# Fitting a Helical Minibinder to a Bacteroidota Host Attachment Protein

A phenylalanine on a surface helix, beside a strand rich in charged side chains, marks this site on a Bacteroidota host attachment protein. A 63-residue minibinder faces it with two helices. All structures here are predicted, and every verdict on binding is computed from them, not measured.

Target: MKTTKKLGIWMDHSMAHLMEFTSKHFEIETIESKLNNQEKNTNSAKSENSNFSKEKKQLFDYYKKIGEAIKNYKRVILFGPTDAKIELFNFLSEDTRFLKIKFEIKDTDKMTENQQHSFVKEYFSRA

Starting binder: SEEEEEALDALLQAIYVIENIGGMPPEEKAELIARILRQFLEFVARVRAEEAAEGGHGRRRRQ

Computed backbone of the complex, before any changes:
Amino acid sequence: MKTTKKLGIWMDHSMAHLMEFTSKHFEIETIESKLNNQEKNTNSAKSENSNFSKEKKQLFDYYKKIGEAIKNYKRVILFGPTDAKIELFNFLSEDTRFLKIKFEIKDTDKMTENQQHSFVKEYFSRA
Amino acid sequence: SEEEEEALDALLQAIYVIENIGGMPPEEKAELIARILRQFLEFVARVRAEEAAEGGHGRRRRQ
Repeated sequence: MKTTKKLGIWMDHSMAHLMEFTSKHFEIETIESKLNNQEKNTNSAKSENSNFSKEKKQLFDYYKKIGEAIKNYKRVILFGPTDAKIELFNFLSEDTRFLKIKFEIKDTDKMTENQQHSFVKEYFSRA
Repeated sequence: SEEEEEALDALLQAIYVIENIGGMPPEEKAELIARILRQFLEFVARVRAEEAAEGGHGRRRRQ
């Protein structure tokens, strides 16, 4: 039997660090949201409606990219300090391609990259 | 089928995850659970339709 593909994702609304857990290597991919690349001053009065539509589309594209990167994994642990991981889970729940993925969600404080790597290794080494 | 079993296992995990989401109102948890349950049921129906179309005359599993 092939081993189960396992992935850890530390994320917020700006970026997601995808950390594939394998027996040999620990590979990392980063997917960035364009949402927080925009200046807060773009929230000035003149562009409020336009900015809302762009922000919604940028979050949609961000979560869509993450979904495409994870669709072939069997176990995924989502962790991070914001509600982005919950929003992603909700987004993916509308698509049957993700039905067979076992998700876990953990609220965490901000983490260094080393802390993120340790979290993922510890989580998947237990199971 | 094996795909149905995998989807059921994932569904049960998702329900436990949703119940443990901190800060989410109970109504929102219920809506999310209902959505994933509907997706699961639609998936099962699709798999069974495919099995009927492919084999048709399977074993008699029901009495």

Each mutant alters the best design so far, and its replacements carry forward only if it improves on that design. Replaced residues always belong to the binder.

## The target's loops and neighboring strand

Does A10→G with Q39→R at least equal the starting design, where A10 rests against target K100 and Q39 against target T96? Yes, it is predicted to roughly match it. R39 adds a salt bridge and a backbone hydrogen bond to target E94, while G10 only grazes the target, so gain and loss may cancel.

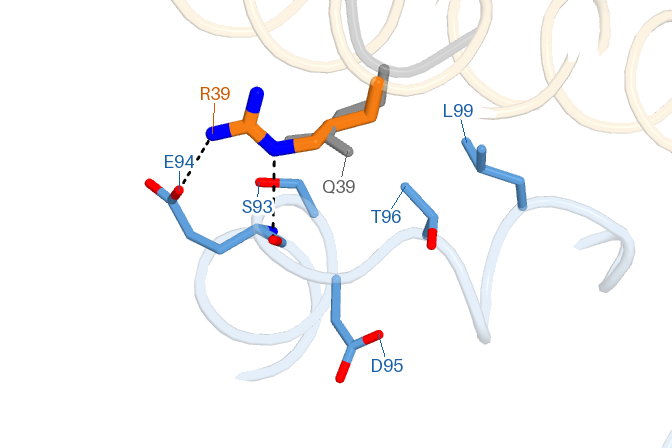
Q39→R near target E94, T96 and L99, with the old side chain gray, the new one orange and target residues blue. Here and below, any dashes link polar atoms that lie close in one sampled model; the text goes by what most predictions agree on, which may be fewer bonds.

Does E3→A with Q13→R bind more tightly, given that E3 brushes target K100 and Q13 hydrogen-bonds to target E104 and the F103 backbone? No, far less tightly in the prediction, which finds no reliable pose. Arginine may sit poorly beside the positive target K102, though its effect is not isolated.

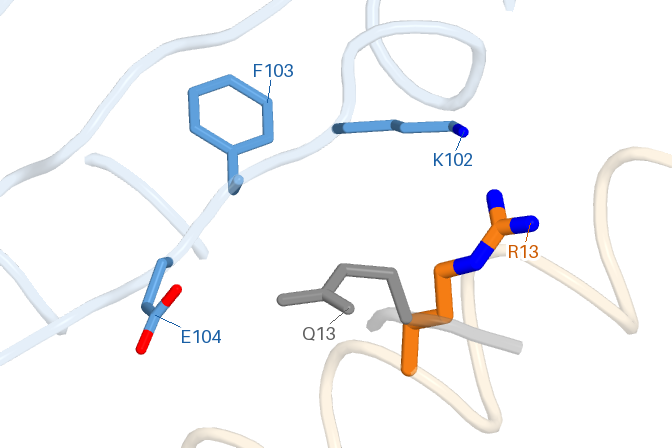
Q13→R beside target K102, F103 and E104.

How does D9→E with F40→D fare, when D9 forms a salt bridge with target K102 and F40 skims target L99? It is predicted to fare far worse, with no dependable placement. Since E9 preserves the charge, the likelier cause is aspartate replacing a hydrophobic ring that may support the binder's fold.

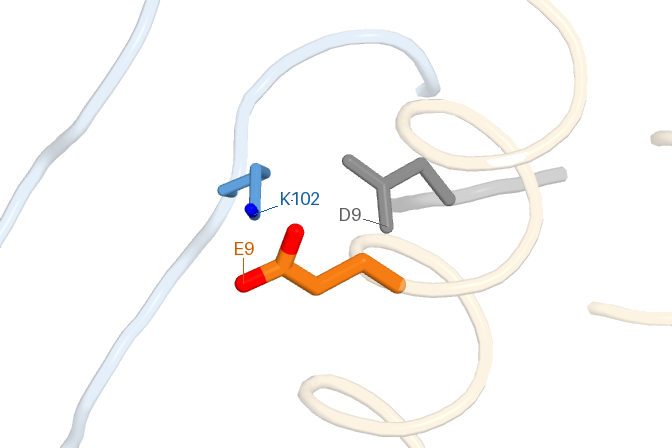
D9→E by target K102, overlaid on the earlier pose.

Are A14→F, L32→F and R35→K good or bad for binding, where A14 grazes target F89, L32 meets target F89 and N90, and R35 bonds to target N90, S93 and E94? Very bad, as modelled, and no convincing complex forms. Two new rings may crowd target F89, and lysine offers fewer hydrogen bonds than arginine.

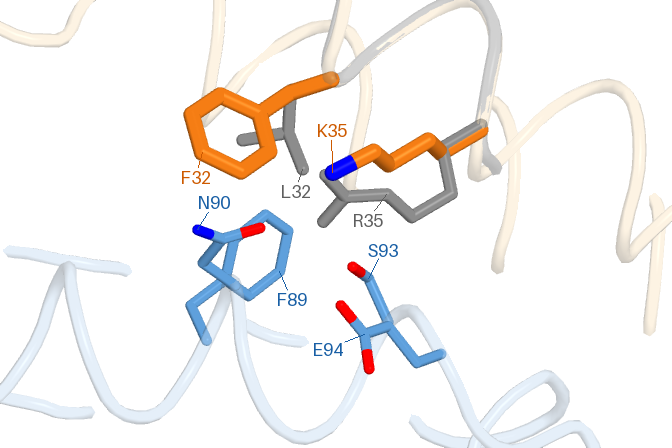
R35→K and L32→F overlaid on the earlier pose, with target F89, N90, S93 and E94.

Would E3→D with A10→Q compromise the hold, given that E3 lightly touches target K100 and A10 sits against it? Yes, severely in the prediction, leaving the pose uncertain. Glutamine may be too long for the space alanine occupies.

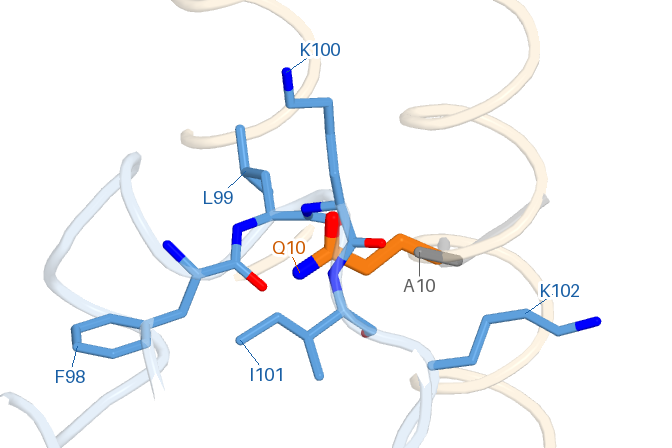
A10→Q overlaid on the earlier pose, near target L99, K100 and I101.

## The strand backbone and the target helix

Does A14→N with Q39→K equal the best design so far, whose A14 skims target F89 and whose Q39 leans on target T96? Yes, and it is predicted to surpass it, so both replacements stay. N14 contacts target F89 and F103 and hydrogen-bonds to the backbone of target I101 and F103, while K39 bonds to the target E94 backbone. Asparagine's short amide, both donor and acceptor, plausibly suits exposed backbone, but either replacement could contribute.

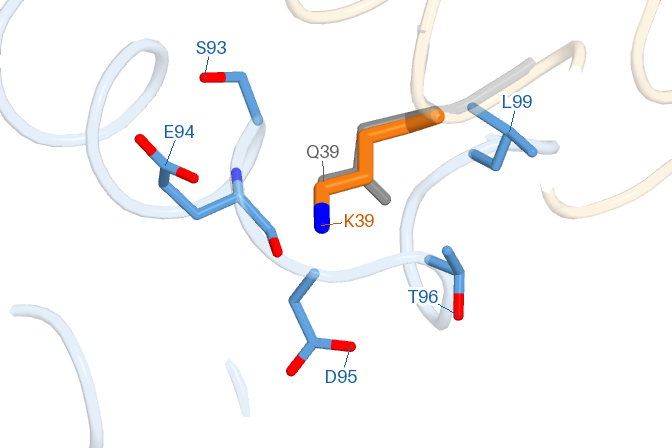
Q39→K near target E94 and T96.

Do Q13→H, N20→R and K39→V tighten binding, when Q13 bonds to target F103 and E104, N20 has no steady partner, and K39 bonds to the target E94 backbone? Yes, predicted binding is tighter, and all three carry forward. H13 preserves glutamine's bonds, R20 forms a salt bridge with target E104, and V39 lies against target E94 and T96. The new charge pair may outweigh the loss of K39's bond and N14's packing.

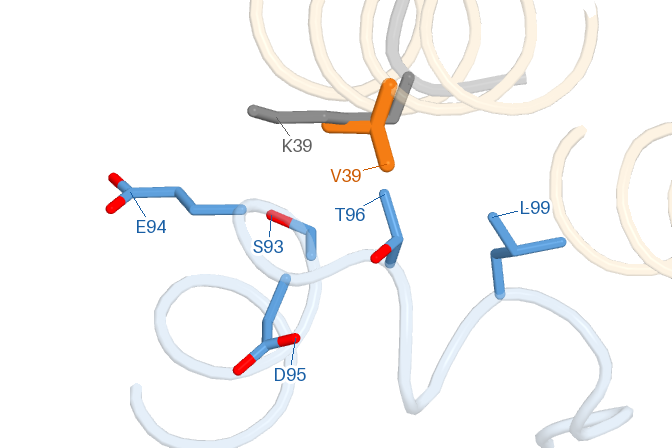
K39→V near target E94, T96 and L99.

How does M24→D with R35→N fare, where M24 brushes target I86 and R35 hydrogen-bonds to target N90 and S93? It is predicted to fare worse. D24 remains peripheral, and N35 hardly reaches the target helix, so the lost bonds are a likely cost in this setting.

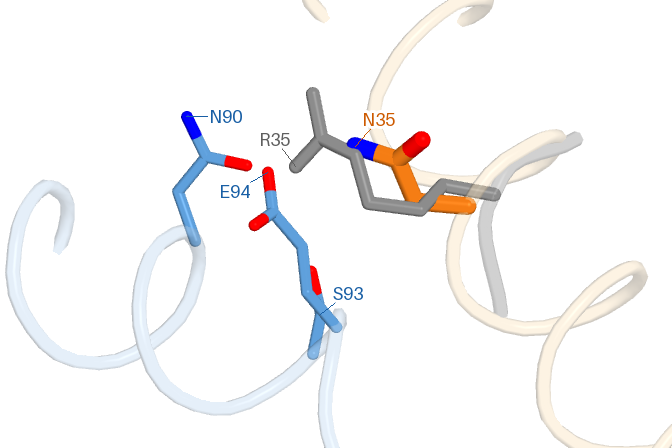
R35→N facing target N90, S93 and E94.

Are I21→V, M24→W and R35→Q good or bad, with I21 against target I86, M24 just reaching it, and R35 gripping target N90, S93 and E94? Bad, by the prediction. V21 shifts to target I105, W24 covers target I86, and Q35 keeps the hydrogen bonds. Binder positions 35 and 36 stop packing against target S93, but the contacts offer no clear explanation.

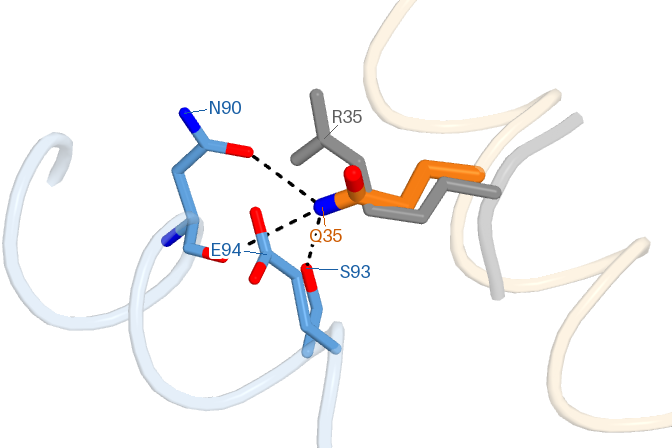
R35→Q facing target N90, S93 and E94.

## Along the binder's first helix

Would E6→P, N14→E and L32→F compromise the hold, when E6 pairs with target K74, N14 bonds to the target backbone, and L32 meets target F89 and N90? Yes, the predicted loss is large, with no trustworthy pose. Proline can disrupt a helix, glutamate cannot donate asparagine's hydrogen bonds, and phenylalanine adds bulk; any could be responsible.

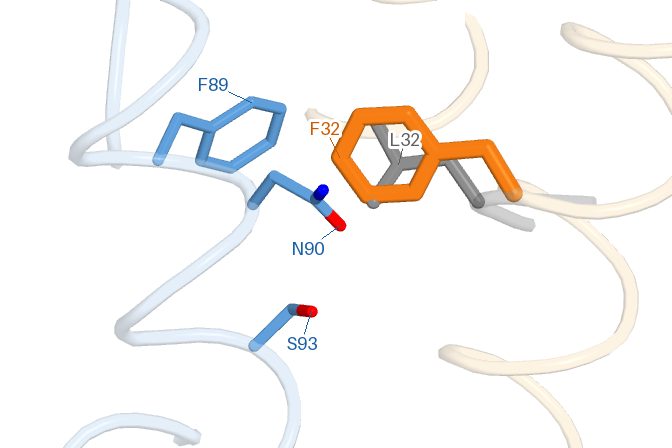
L32→F beside target F89, N90 and S93.

Does a mutant with A10→G, I36→K and R59→S match the best design so far, where A10 touches target K100, I36 touches target S93, and R59 has no steady partner? No, it is predicted to fall short. G10 loses target K100, K36 lies against target F89 and S93, and S59 stays unengaged. A charge at a partly hydrophobic contact may hurt, as may glycine's flexibility.

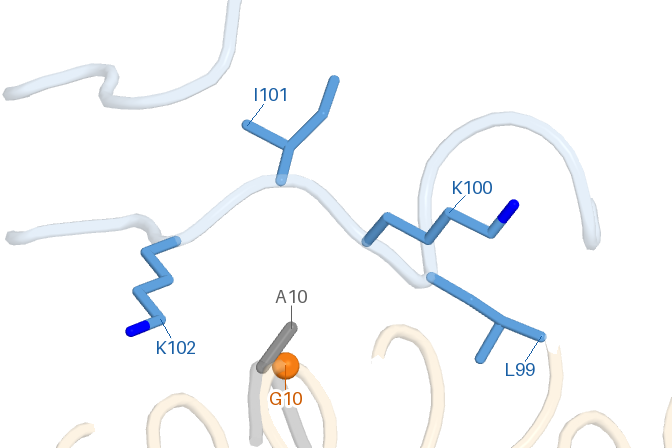
A10→G near target L99 and K100.

Does E3→L with N14→A bind more tightly, given E3's salt bridge to target K100 and N14's bonds to the backbone of target I101 and F103? No, far less tightly as modelled, and no reliable arrangement emerges. Neither new side chain can make those polar links, and losing both probably adds up.

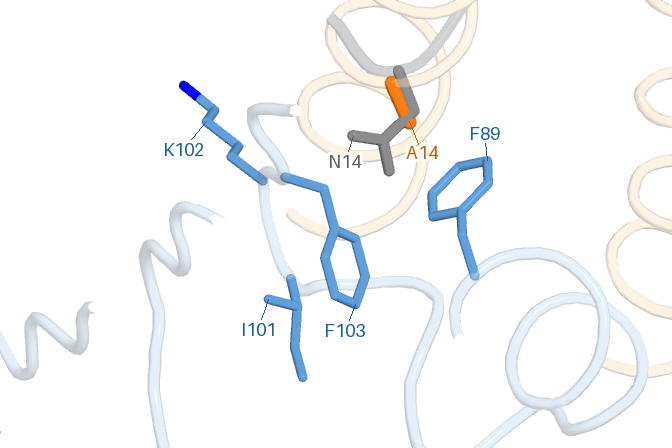
N14→A overlaid on the earlier pose, with target F89, I101 and F103.

How do D9→W, H13→S and N14→Y fare, replacing a salt bridge to target K102 and hydrogen bonds to target I101, F103 and E104? Far worse, in a prediction that cannot place the binder with confidence. Bulky rings and a shortened residue 13 probably upset the fit along the strand.

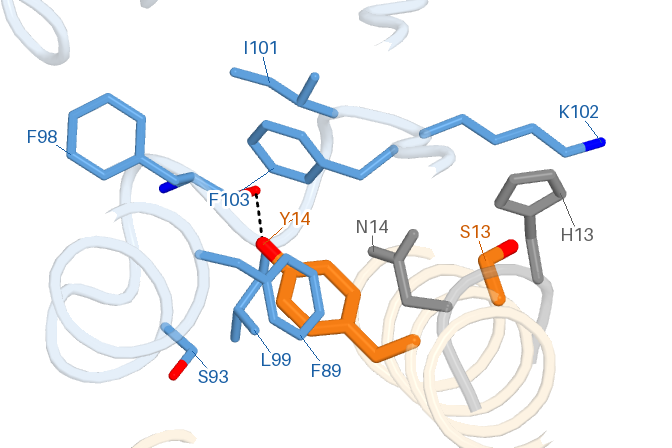
N14→Y and H13→S near target F89, I101, K102 and F103.

## The rim and the strand

Are E3→D, R20→K and I21→V good or bad, where E3 pairs with target K100, R20 pairs with target E104, and I21 touches target I86? Neither, as predicted, so none is kept. D3 retains its salt bridge, K20 loses its partner, and V21 adds contact with target I105, perhaps compensating.

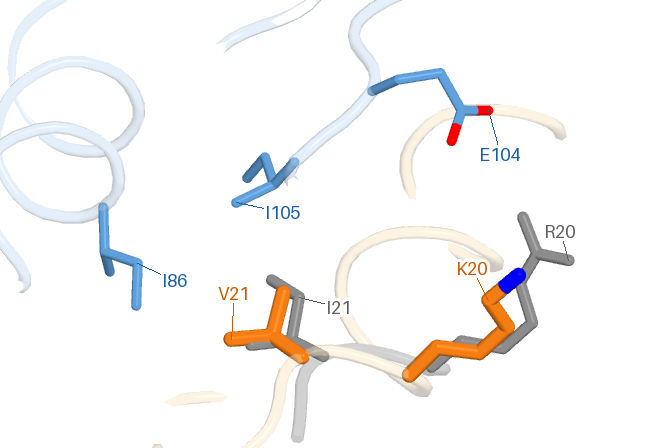
I21→V and R20→K with target I86, E104 and I105.

Would E19→L, F40→Y and F43→Y compromise the hold, when only F43 makes steady contact, against target L99 and K100? Unlikely; the predicted hold tightens, and all three are kept. Y43 preserves the packing and hydrogen-bonds to target K100, while binder R46 gains a bond to target T96. The added hydroxyl may explain this, though L19 and Y40 could help indirectly.

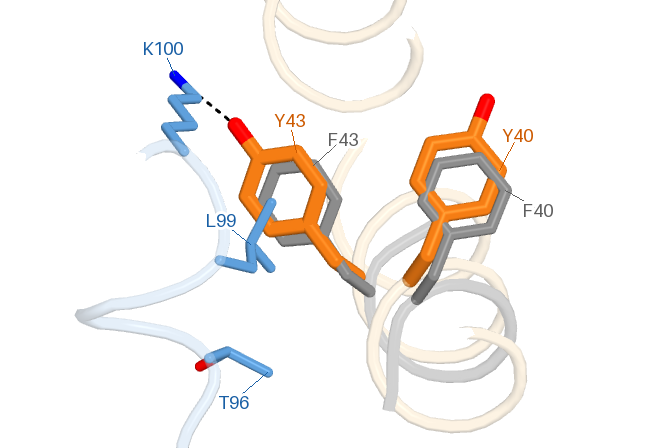
F43→Y and F40→Y with target T96, L99 and K100.

Does N14→A with Y16→E keep up with the best design so far, where N14 bonds to target I101 and F103 and Y16 has no lasting contact? No, its predicted binding falls short. A14 merely grazes target F89, E16 finds no partner, and binder Y43 loses packing against target K100. The missing backbone bonds are the likeliest cause.

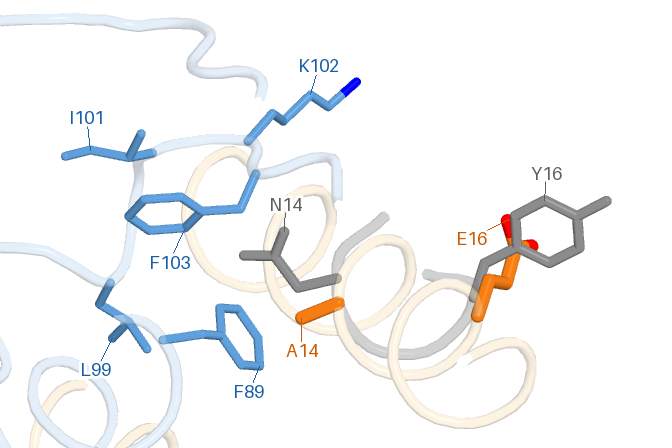
N14→A and Y16→E with target F89, I101 and F103.

Do H13→V, V17→H and R35→N tighten binding, when H13 bonds to the target F103 backbone, V17 touches target E104 and I105, and R35 bonds to target N90 and S93? No, predicted binding is about as tight, so they are not adopted. V13 still touches target K102, H17 bonds to target F103 and E104, and N35 bonds to target E94. These links may offset the lost ones, including binder R20's salt bridge.

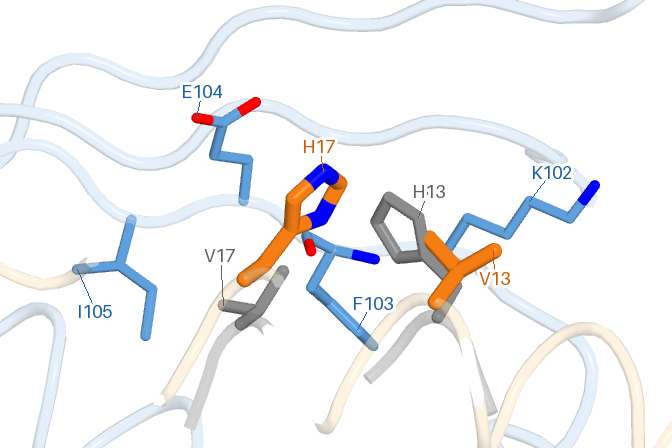
V17→H and H13→V along target K102, F103, E104 and I105.

## What this target wants

The best design overall carries Q13→H, A14→N, E19→L, N20→R, Q39→V, F40→Y and F43→Y. Its interface is confidently modelled, and it is predicted to bind far better than the start.

Final binder: SEEEEEALDALLHNIYVILRIGGMPPEEKAELIARILRVYLEYVARVRAEEAAEGGHGRRRRQ

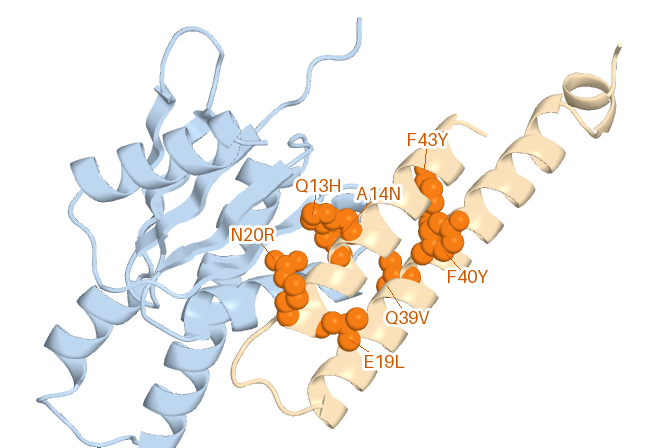
The final complex, with the target pale blue, the binder pale orange and side chains that differ from the start as orange spheres.

The predictions favor a first helix that hydrogen-bonds to the backbone of target I101 and F103, using asparagine at binder position 14 and a polar partner such as histidine at 13, or perhaps 17. They favor acidic residues at binder positions 3, 6 and 9 opposite target K100, K74 and K102, a small alanine at 10, and arginine at 20, although its salt bridge appears replaceable.

Hydrophobic binder residues I18, I21 and L32 cover target F89 and I86. On the second helix, the favored design has arginine at 35, valine at 39 and tyrosine at 43. Position 39 seems tolerant, whereas a shorter residue at 35 breaks even only alongside changes at 13 and 17.

The predictions disfavor aromatic or acidic residues at binder position 14, or a return to alanine there. They also caution against extra bulk at 10 or 32, arginine at 13, proline at 6, and charges at 36 or 40. Because every mutant combines replacements, each of these preferences remains an inference.